# Mutating a nanobody against a RelE/ParE family toxin

The target was a type II toxin-antitoxin system RelE/ParE family toxin from Lactobacillaceae.

Target sequence: MYQIQYSKSFAASLSKTINYWEKQLKLSDKAITKYVSLIYRNINLLSEYPYISEDVSKKYHFNKSTYRITIGNQYCIFYRVDEHKKIVQIGSLFNNRQMRIKF

Starting nanobody: EVQLVESGGGLVQPGGSLTLSCAASGFSLILYSGAWYRQAPGKKRELVAGIDFLGITNYMDSVKGRFTISRDNAKNSVYLQMNSLRAEDTAVYYCAAKNIFFPTLEYWGQGTLVTVSS

The predicted pose of the binder on its target:
């Protein structure tokens, strides 16, 4: 069982994404809550199944083993596993069409 | 500028009802769980009711069936409907909000007094 740790990059990208949903897409509070719940549930699965996804470090040019989970059909979250400490480190939330994304 | 403000407290007779409101300003409640705590004179602060960001609720045993916690994210508010009030419900009631991703990011209101007396 792994502990989930949220990075500053996750906090920033989540805030930016929610602002985009609210201000640009004009999504309702219920729709935004549904997306947030999908994010929360998918991340929490990683506490038991940290290796459920494939290593994507080569695809995105990371120097460390980096994994990606999908949220619905449009968004992804990077994560990394510290096996020694049993920690899953949550990185950026991004739209799956983006080409250049930092962890 | 970030705060939670409770309202709706007051004096009420046994068997009466009150609705407490908790309005957030300076931040959105959408990423937060909400809760109502209470503290009577000489007693420890105790959790009365909680509501997570999805709307799933929990209650202390002594208030089940009498109190209802709810939230309205469009009004950026959490509510506590208190029915069938008893003298032992007399306390200062506090609203709290805790971020679902960053638990150390939490806010508390100033409290609102509820007095149940004949």
């Amino acid at each position: 069982m792994y502990q989930i740790q949220y990075s500053k990059s996750f906090a920033a990208s989540l805030s930016k994404t929610i602002n985009y949903w609210e201000k640009q897409l004009k999504l309702s509070d219920k729709a935004i809550t549904k997306y947030v719940s999908l994010i929360y549930r998918n991340i929490n699965l990683l506490s038991e199944y940290p290796y459920i996804s494939e290593d994507v470090s080569k695809k995105y040019h990371f120097n460390k083993s980096t994994y990606r989970i999908t949220i619905g059909n449009q968004y992804c979250i990077f994560y990394r596993v510290d096996e020694h400490k049993k920690i899953v480190q949550i990185g950026s939330l991004f739209n799956n069409r983006q080409m250049r994304i930092k962890f | 500028e970030v705060q939670l403000v409770e309202s709706g407290g007051g004096l009420v007779q046994p068997g009466g009802s009150l609705t407490l409101s908790c309005a957030a300003s300076g931040f959105s409640l959408i990423l937060y769980s909400g809760a109502w705590y209470r503290q009577a004179p000489g007693k420890k602060r105790e959790l009365v009711a909680g509501i997570d960001f999805l709307g799933i609720t929990n209650y202390m045993d002594s208030v089940k069936g009498r109190f209802t916690i709810s939230r309205d994210n469009a009004k950026n508010s959490v509510y506590l409907q208190m029915n069938s009030l008893r003298a032992e419900d007399t306390a200062v009631y506090y609203c709290a909000a805790k971020n679902i991703f960053f638990p150390t990011l939490e806010y508390w209101g100033q409290g609102t007094l509820v007095t149940v007396s004949s």

Every structure and every effect on binding described here was computed rather than measured.

## Step 1: L31→I

Swapping the nanobody's L31 for isoleucine left predicted affinity about the same. In CDR1, leucine had touched target L14, I18 and V36, while isoleucine reached only V36. The lost contacts apparently counted for little, and the starting design remained the current lead.

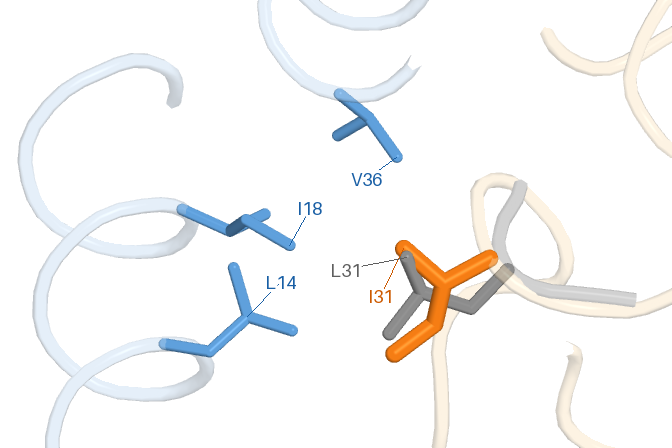
L31→I beside target L14, I18 and V36, with the old side chain gray, the new one orange and target residues blue. Here and below, any dashes link polar atoms that lie close in one sampled model; the discussion ignores those that don't recur across predictions.

## Step 2: I30→P, F101→M, F102→P

Together, I30→P, F101→M and F102→P ranked far lower. In CDR1, I30 had rested against target D29 and I32, while the two CDR3 phenylalanines covered target Y6, F10, A11, L14 and Y40. The variant could not be placed reliably. Lost rings or proline's backbone constraints could each have been responsible.

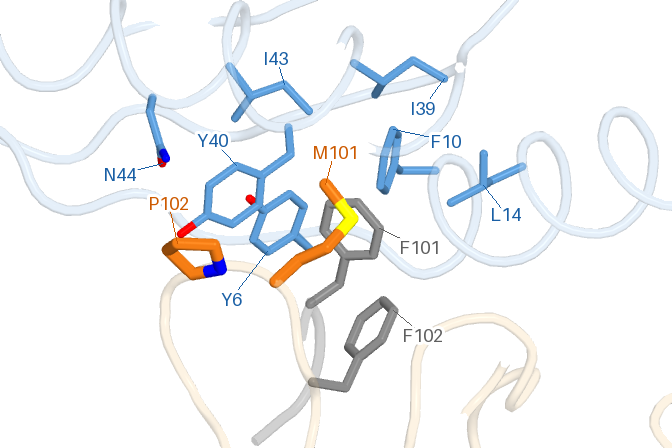
F101→M and F102→P near target Y6, F10, L14 and Y40.

## Step 3: F101→M

With F101→M alone, predicted affinity decreased sharply. The ring had nestled among target Y6, F10, L14 and Y40, and methionine yielded no dependable binding geometry. A flexible chain was probably a poor substitute for a flat ring among three aromatic neighbors.

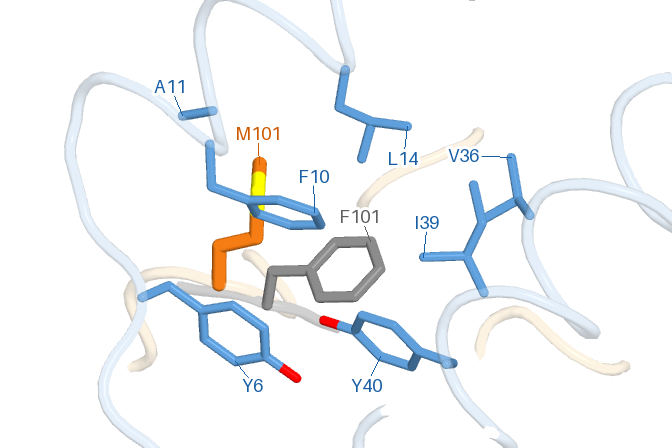
F101→M among target Y6, F10, L14 and Y40.

## Step 4: I30→S, F53→H, F101→A

The combination of I30→S, F53→H and F101→A ranked far worse. In CDR2, F53 had lain across target V36, S37 and Y40. All three mutations removed hydrophobic surface from contact positions, which may explain why no convincing complex emerged, though their effects could not be separated.

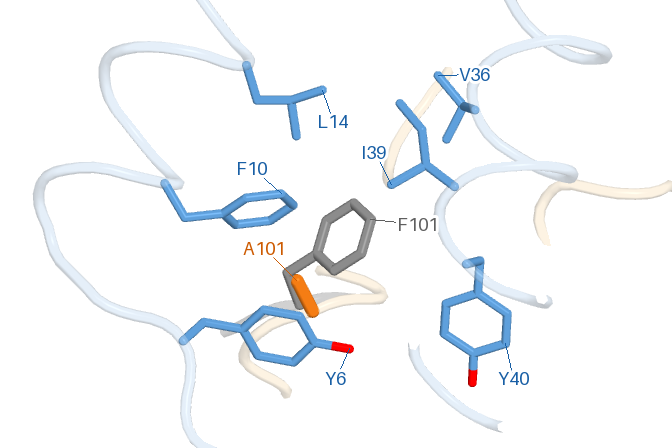
F101→A, overlaid on the earlier design's pose, with target Y6, F10, L14 and Y40.

## Step 5: I100→W

The I100→W variant was predicted to bind more weakly. This CDR3 isoleucine had leaned on target Y40. With tryptophan the nanobody's placement became uncertain, perhaps because the much larger side chain did not fit beside that tyrosine.

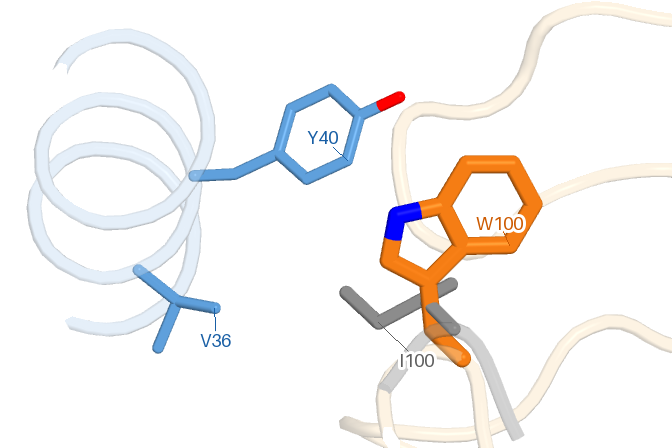
I100→W next to target V36 and Y40.

## Step 6: I30→Q, L31→Q, L54→I

Predicted affinity fell steeply with I30→Q, L31→Q and L54→I. The two CDR1 residues had met a largely nonpolar surface including target L14, I18, I32 and V36, while L54 in CDR2 touched target S37. Polar glutamines plausibly suited that surface poorly, but there was no trustworthy structure to confirm it.

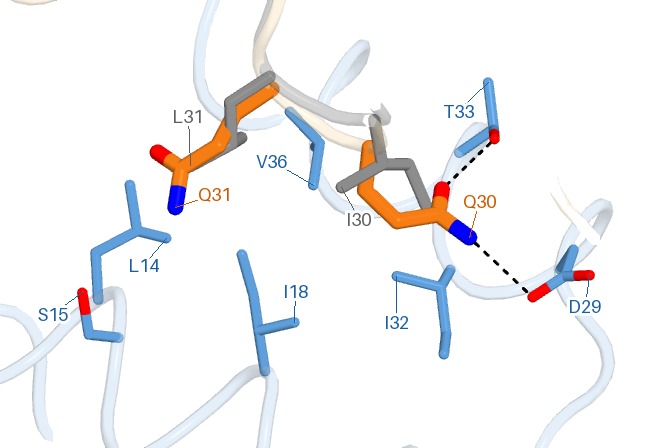
I30→Q and L31→Q facing target L14, I18, D29, I32 and V36.

## Step 7: L31→T

The mutation L31→T ranked about level with the current lead and was not kept. Like isoleucine, threonine held on to target V36 and let go of L14 and I18. A compact, branched side chain seemed sufficient here, even with a hydroxyl group.

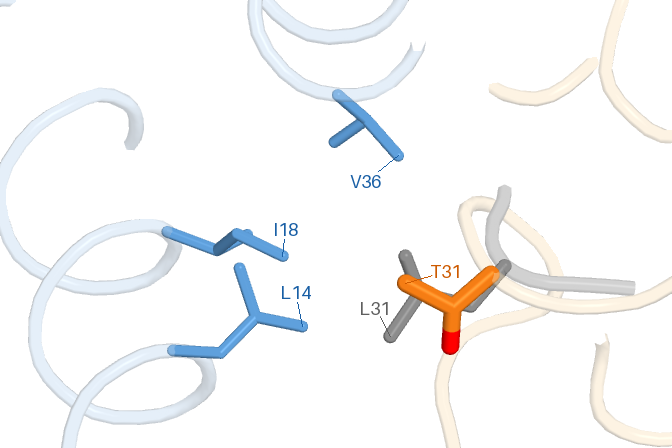
L31→T with target L14, I18 and V36.

## Step 8: F101→L

With F101→L, the nanobody ranked far lower. No well-defined arrangement replaced the ring's contacts with target Y6, F10, L14 and Y40. Alongside the methionine result, this suggested that the pocket needed phenylalanine's size or shape as well as its hydrophobicity.

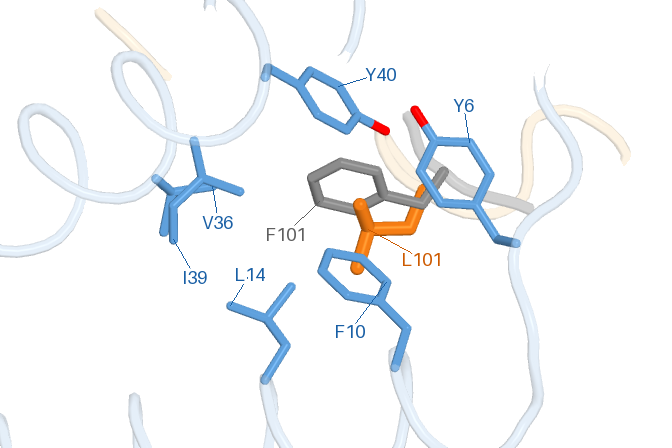
F101→L surrounded by target Y6, F10, L14 and Y40.

## Step 9: I30→L, F53→M, F101→M

A design carrying I30→L, F53→M and F101→M was predicted to bind far more weakly. It gave up both rings that had met target Y40, and its position on the toxin was unresolved. Because F101→M had been very costly alone, this revealed little about the other two mutations.

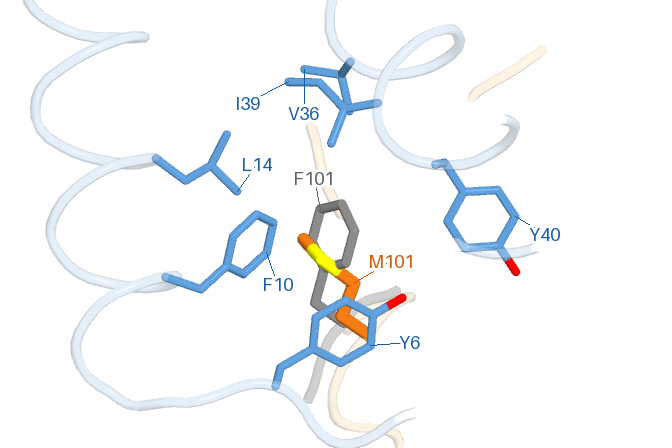
F101→M, superimposed on the earlier design's pose, near target Y6, F10, L14 and Y40.

## Step 10: S33→N, L54→E, F102→R

Introducing S33→N, L54→E and F102→R greatly decreased predicted affinity. S33 in CDR1 had made no consistent contact, L54 had touched target S37, and F102 had covered target Y6 and A11. Putting a charge on that last, mostly nonpolar patch was a possible cause, although the modelled complex was too uncertain to tell.

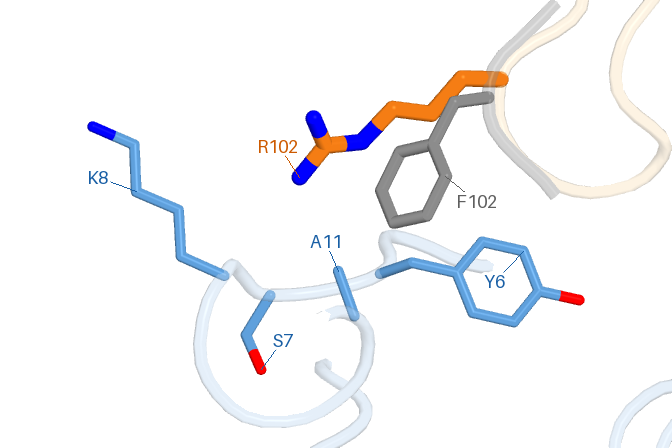
F102→R, laid onto the earlier design's pose, beside target Y6, S7, K8 and A11.

## Step 11: L31→Y

On its own, L31→Y ranked worse. Leucine had fitted against target L14, I18 and V36, whereas tyrosine left the binding mode in doubt. Since isoleucine and threonine had been tolerated, bulk seemed a likelier problem than the hydroxyl.

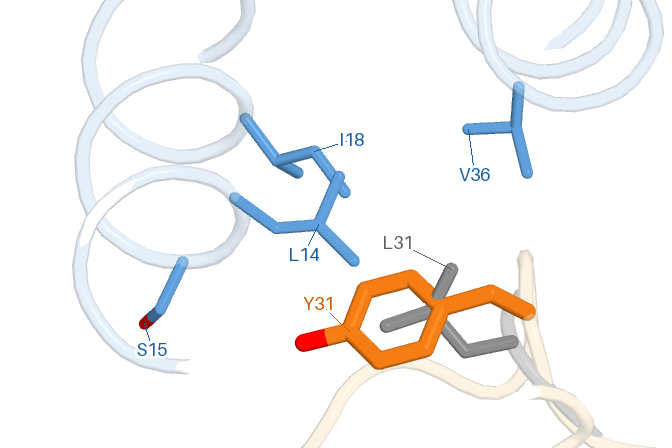
L31→Y near target L14, S15, I18 and V36.

## Step 12: I30→Y

With I30→Y, predicted affinity increased greatly, and this variant became the current lead. Tyrosine preserved the contacts with target D29 and I32, extended to target I18, and formed a hydrogen bond to D29. Elsewhere, the nanobody's F101 picked up target I39. Tyrosine appeared to suit this mixed surface by offering a ring to the isoleucines and a polar partner to the aspartate.

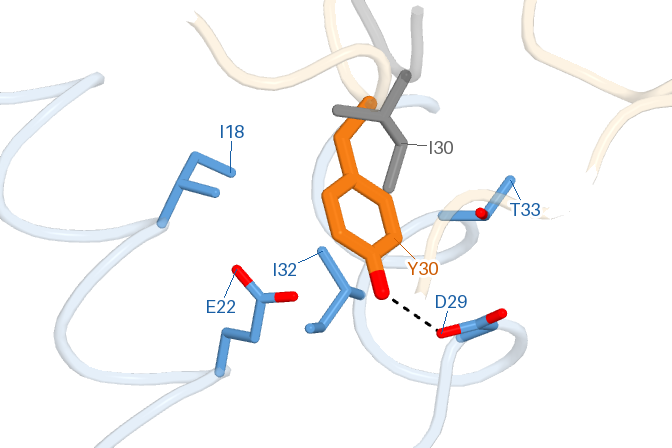
I30→Y among target I18, E22, D29, I32 and T33.

## Step 13: L31→M, F101→W, F102→N

Added to the Y30 design, L31→M, F101→W and F102→N ranked far lower. Methionine kept target L14 and I18 but lost V36. Tryptophan still occupied the aromatic pocket, trading target I39 for V36. Asparagine made no lasting contact where F102 had met target Y6, F10 and A11. That was the most visible loss, though any of the three mutations could have contributed.

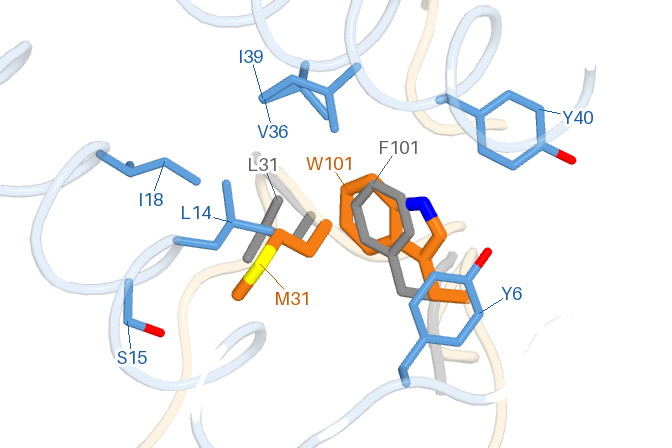
F101→W and L31→M with target Y6, L14, I18, V36, I39 and Y40.

## Step 14: Y30→L, L31→F, F102→L

Predicted binding was far weaker after Y30→L, L31→F and F102→L. Leucine's side chain could not hydrogen-bond to target D29, position 31 again carried a bulky ring, and the ring facing target Y6 and A11 was gone. Without a reliable model of the complex, all three remained suspects.

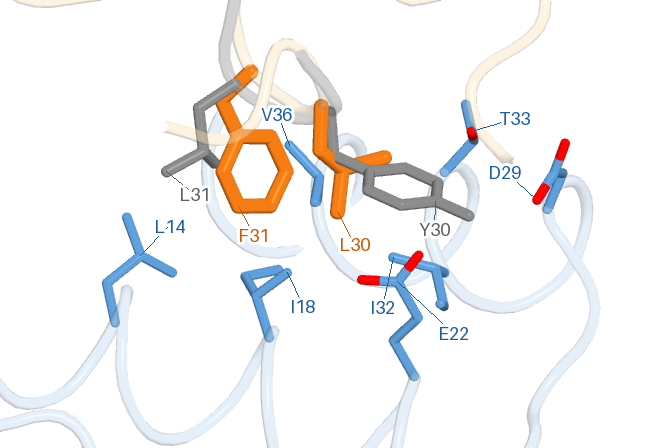
Y30→L and L31→F, overlaid on the earlier design's pose, with target L14, I18, D29, I32 and V36.

## Step 15: I100→K

The single mutation I100→K ranked far worse. Isoleucine only grazed target V36 and Y40 in the current lead, so its contacts did not explain such a large drop. The lysine variant had no clear docking position. Its charge may have been unwelcome there, or isoleucine may have helped shape CDR3.

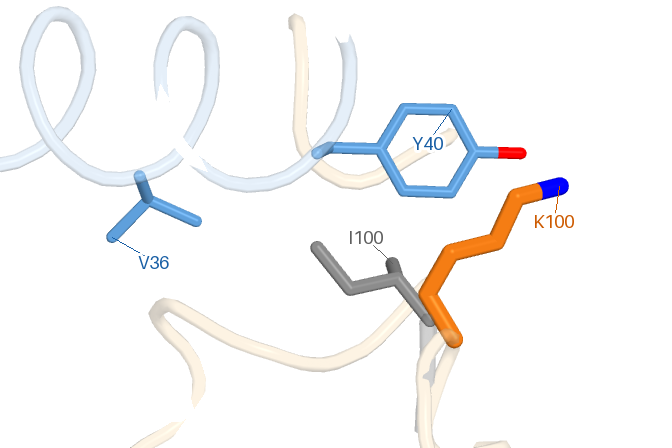
I100→K beside target V36 and Y40.

## Step 16: Y30→R

Predicted affinity decreased markedly with Y30→R. Arginine formed salt bridges with target E22 and D29 and still touched I32, but lost I18. The nanobody's L31 also lost target L14, although L54 gained target S37 and F101 gained target V36. Salt bridges at a surface compete with water, and these apparently could not replace the ring's packing.

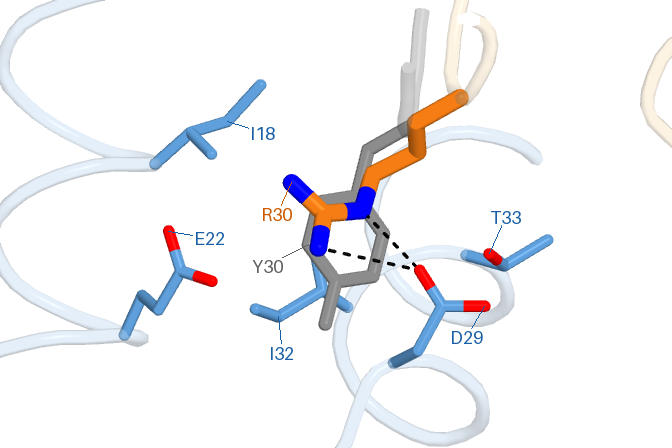
Y30→R with target I18, E22, D29 and I32.

## Step 17: N58→K

The ranking hardly moved with N58→K, and the mutation was not carried forward. Neither side chain at this CDR2 position made steady contact with the toxin, which probably explained the indifference to added charge.

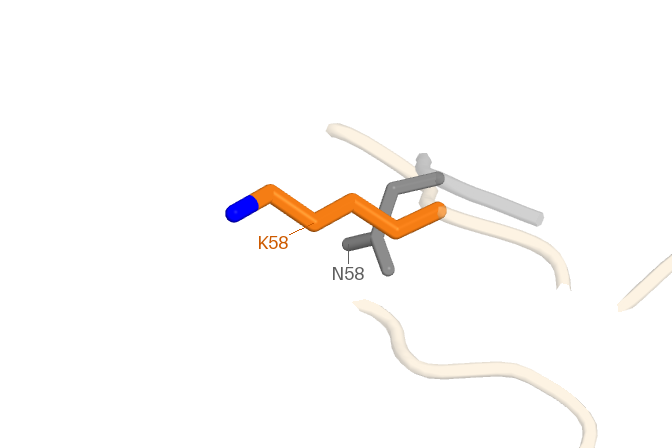
N58→K, with no target residue near enough to be drawn.

## Step 18: L31→I, L54→E, E106→L

The variant with L31→I, L54→E and E106→L was predicted to bind more tightly and became the current lead. I31 retained target L14 and V36 while losing I18. Where L54 had only brushed target T33 and S37, glutamate hydrogen-bonded to S37. Position 106 in CDR3 had no stable contact before or after.

The new hydrogen bond was a plausible explanation, since a carboxylate pairs well with a serine hydroxyl and L31→I had been neutral in the starting design. However, neither L54→E nor E106→L was tested alone.

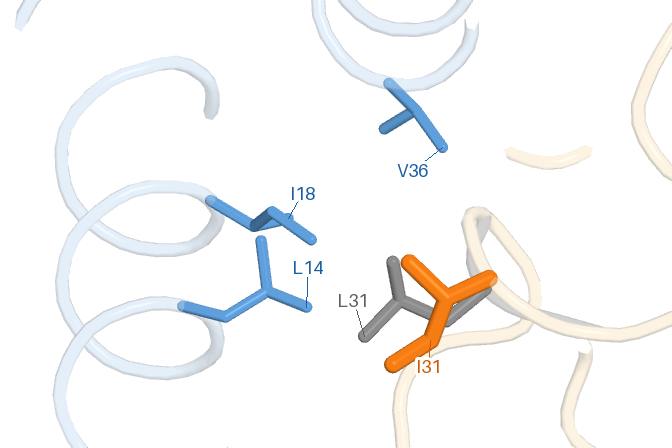
L31→I against target L14, I18 and V36.

## Step 19: I31→V, F53→L, F102→L

Combining I31→V, F53→L and F102→L gave a design that ranked far lower. Valine kept target L14 and V36, but L53 lost target Y40 and L102 lost target A11. The nanobody's E54 gained packing against target S37. The two missing rings seemed the likeliest cause, though neither mutation was isolated.

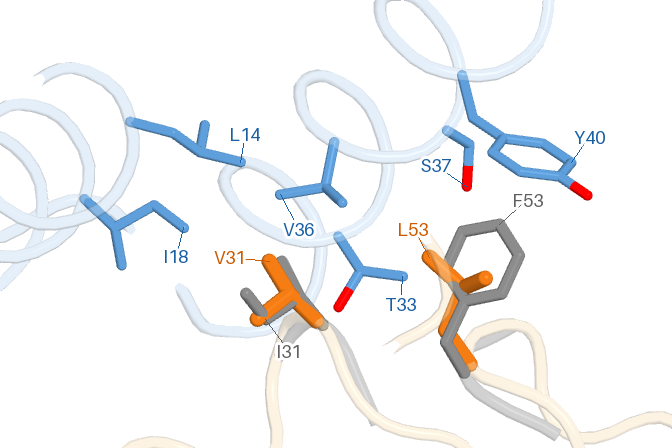
F53→L and I31→V near target L14, V36, S37 and Y40.

## The final design: I30→Y, L31→I, L54→E, E106→L

The best design came from step 18. It carried I30→Y, L31→I, L54→E and E106→L, ranked far higher than the starting nanobody, and had a confidently predicted interface.

Final sequence: EVQLVESGGGLVQPGGSLTLSCAASGFSLYIYSGAWYRQAPGKKRELVAGIDFEGITNYMDSVKGRFTISRDNAKNSVYLQMNSLRAEDTAVYYCAAKNIFFPTLLYWGQGTLVTVSS

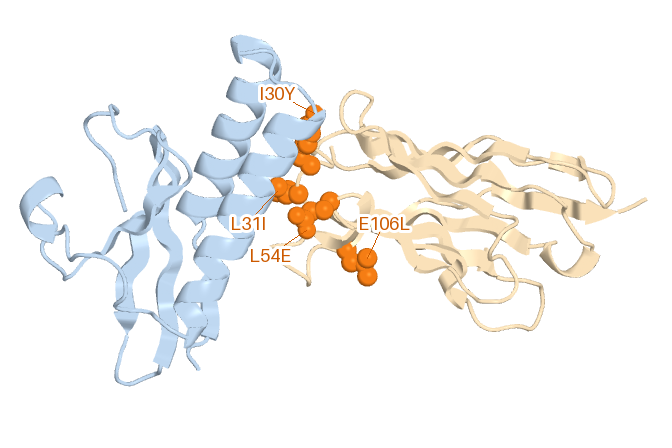
The whole final complex, with the target pale blue, the nanobody pale orange and side chains that differ from the start as orange spheres.

## What this target wants from a binder

The predictions favored aromatic side chains spread over the toxin's helical surface. The clearest cases were the nanobody's F101, set among target Y6, F10, L14, I39 and Y40, and its Y30, against target I18, D29 and I32. The Y30 hydrogen bond was absent from the final model, where framework N73 bonded to target D29, so the tyrosine's packing may have mattered more. F53, on target V36, S37 and Y40, and F102, on target Y6 and A11, also looked worth keeping, although they were changed only in combinations.

Around those rings, the predictions favored a modest branched residue at nanobody position 31, where leucine, isoleucine and threonine ranked alike, and isoleucine at 100. Glutamate at 54, facing target S37, was favored as part of a group of mutations.

The predictions argued against methionine or leucine at 101, tryptophan or lysine at 100, and tyrosine at 31. They also disfavored trading Y30 for arginine, even with acidic target residues within reach.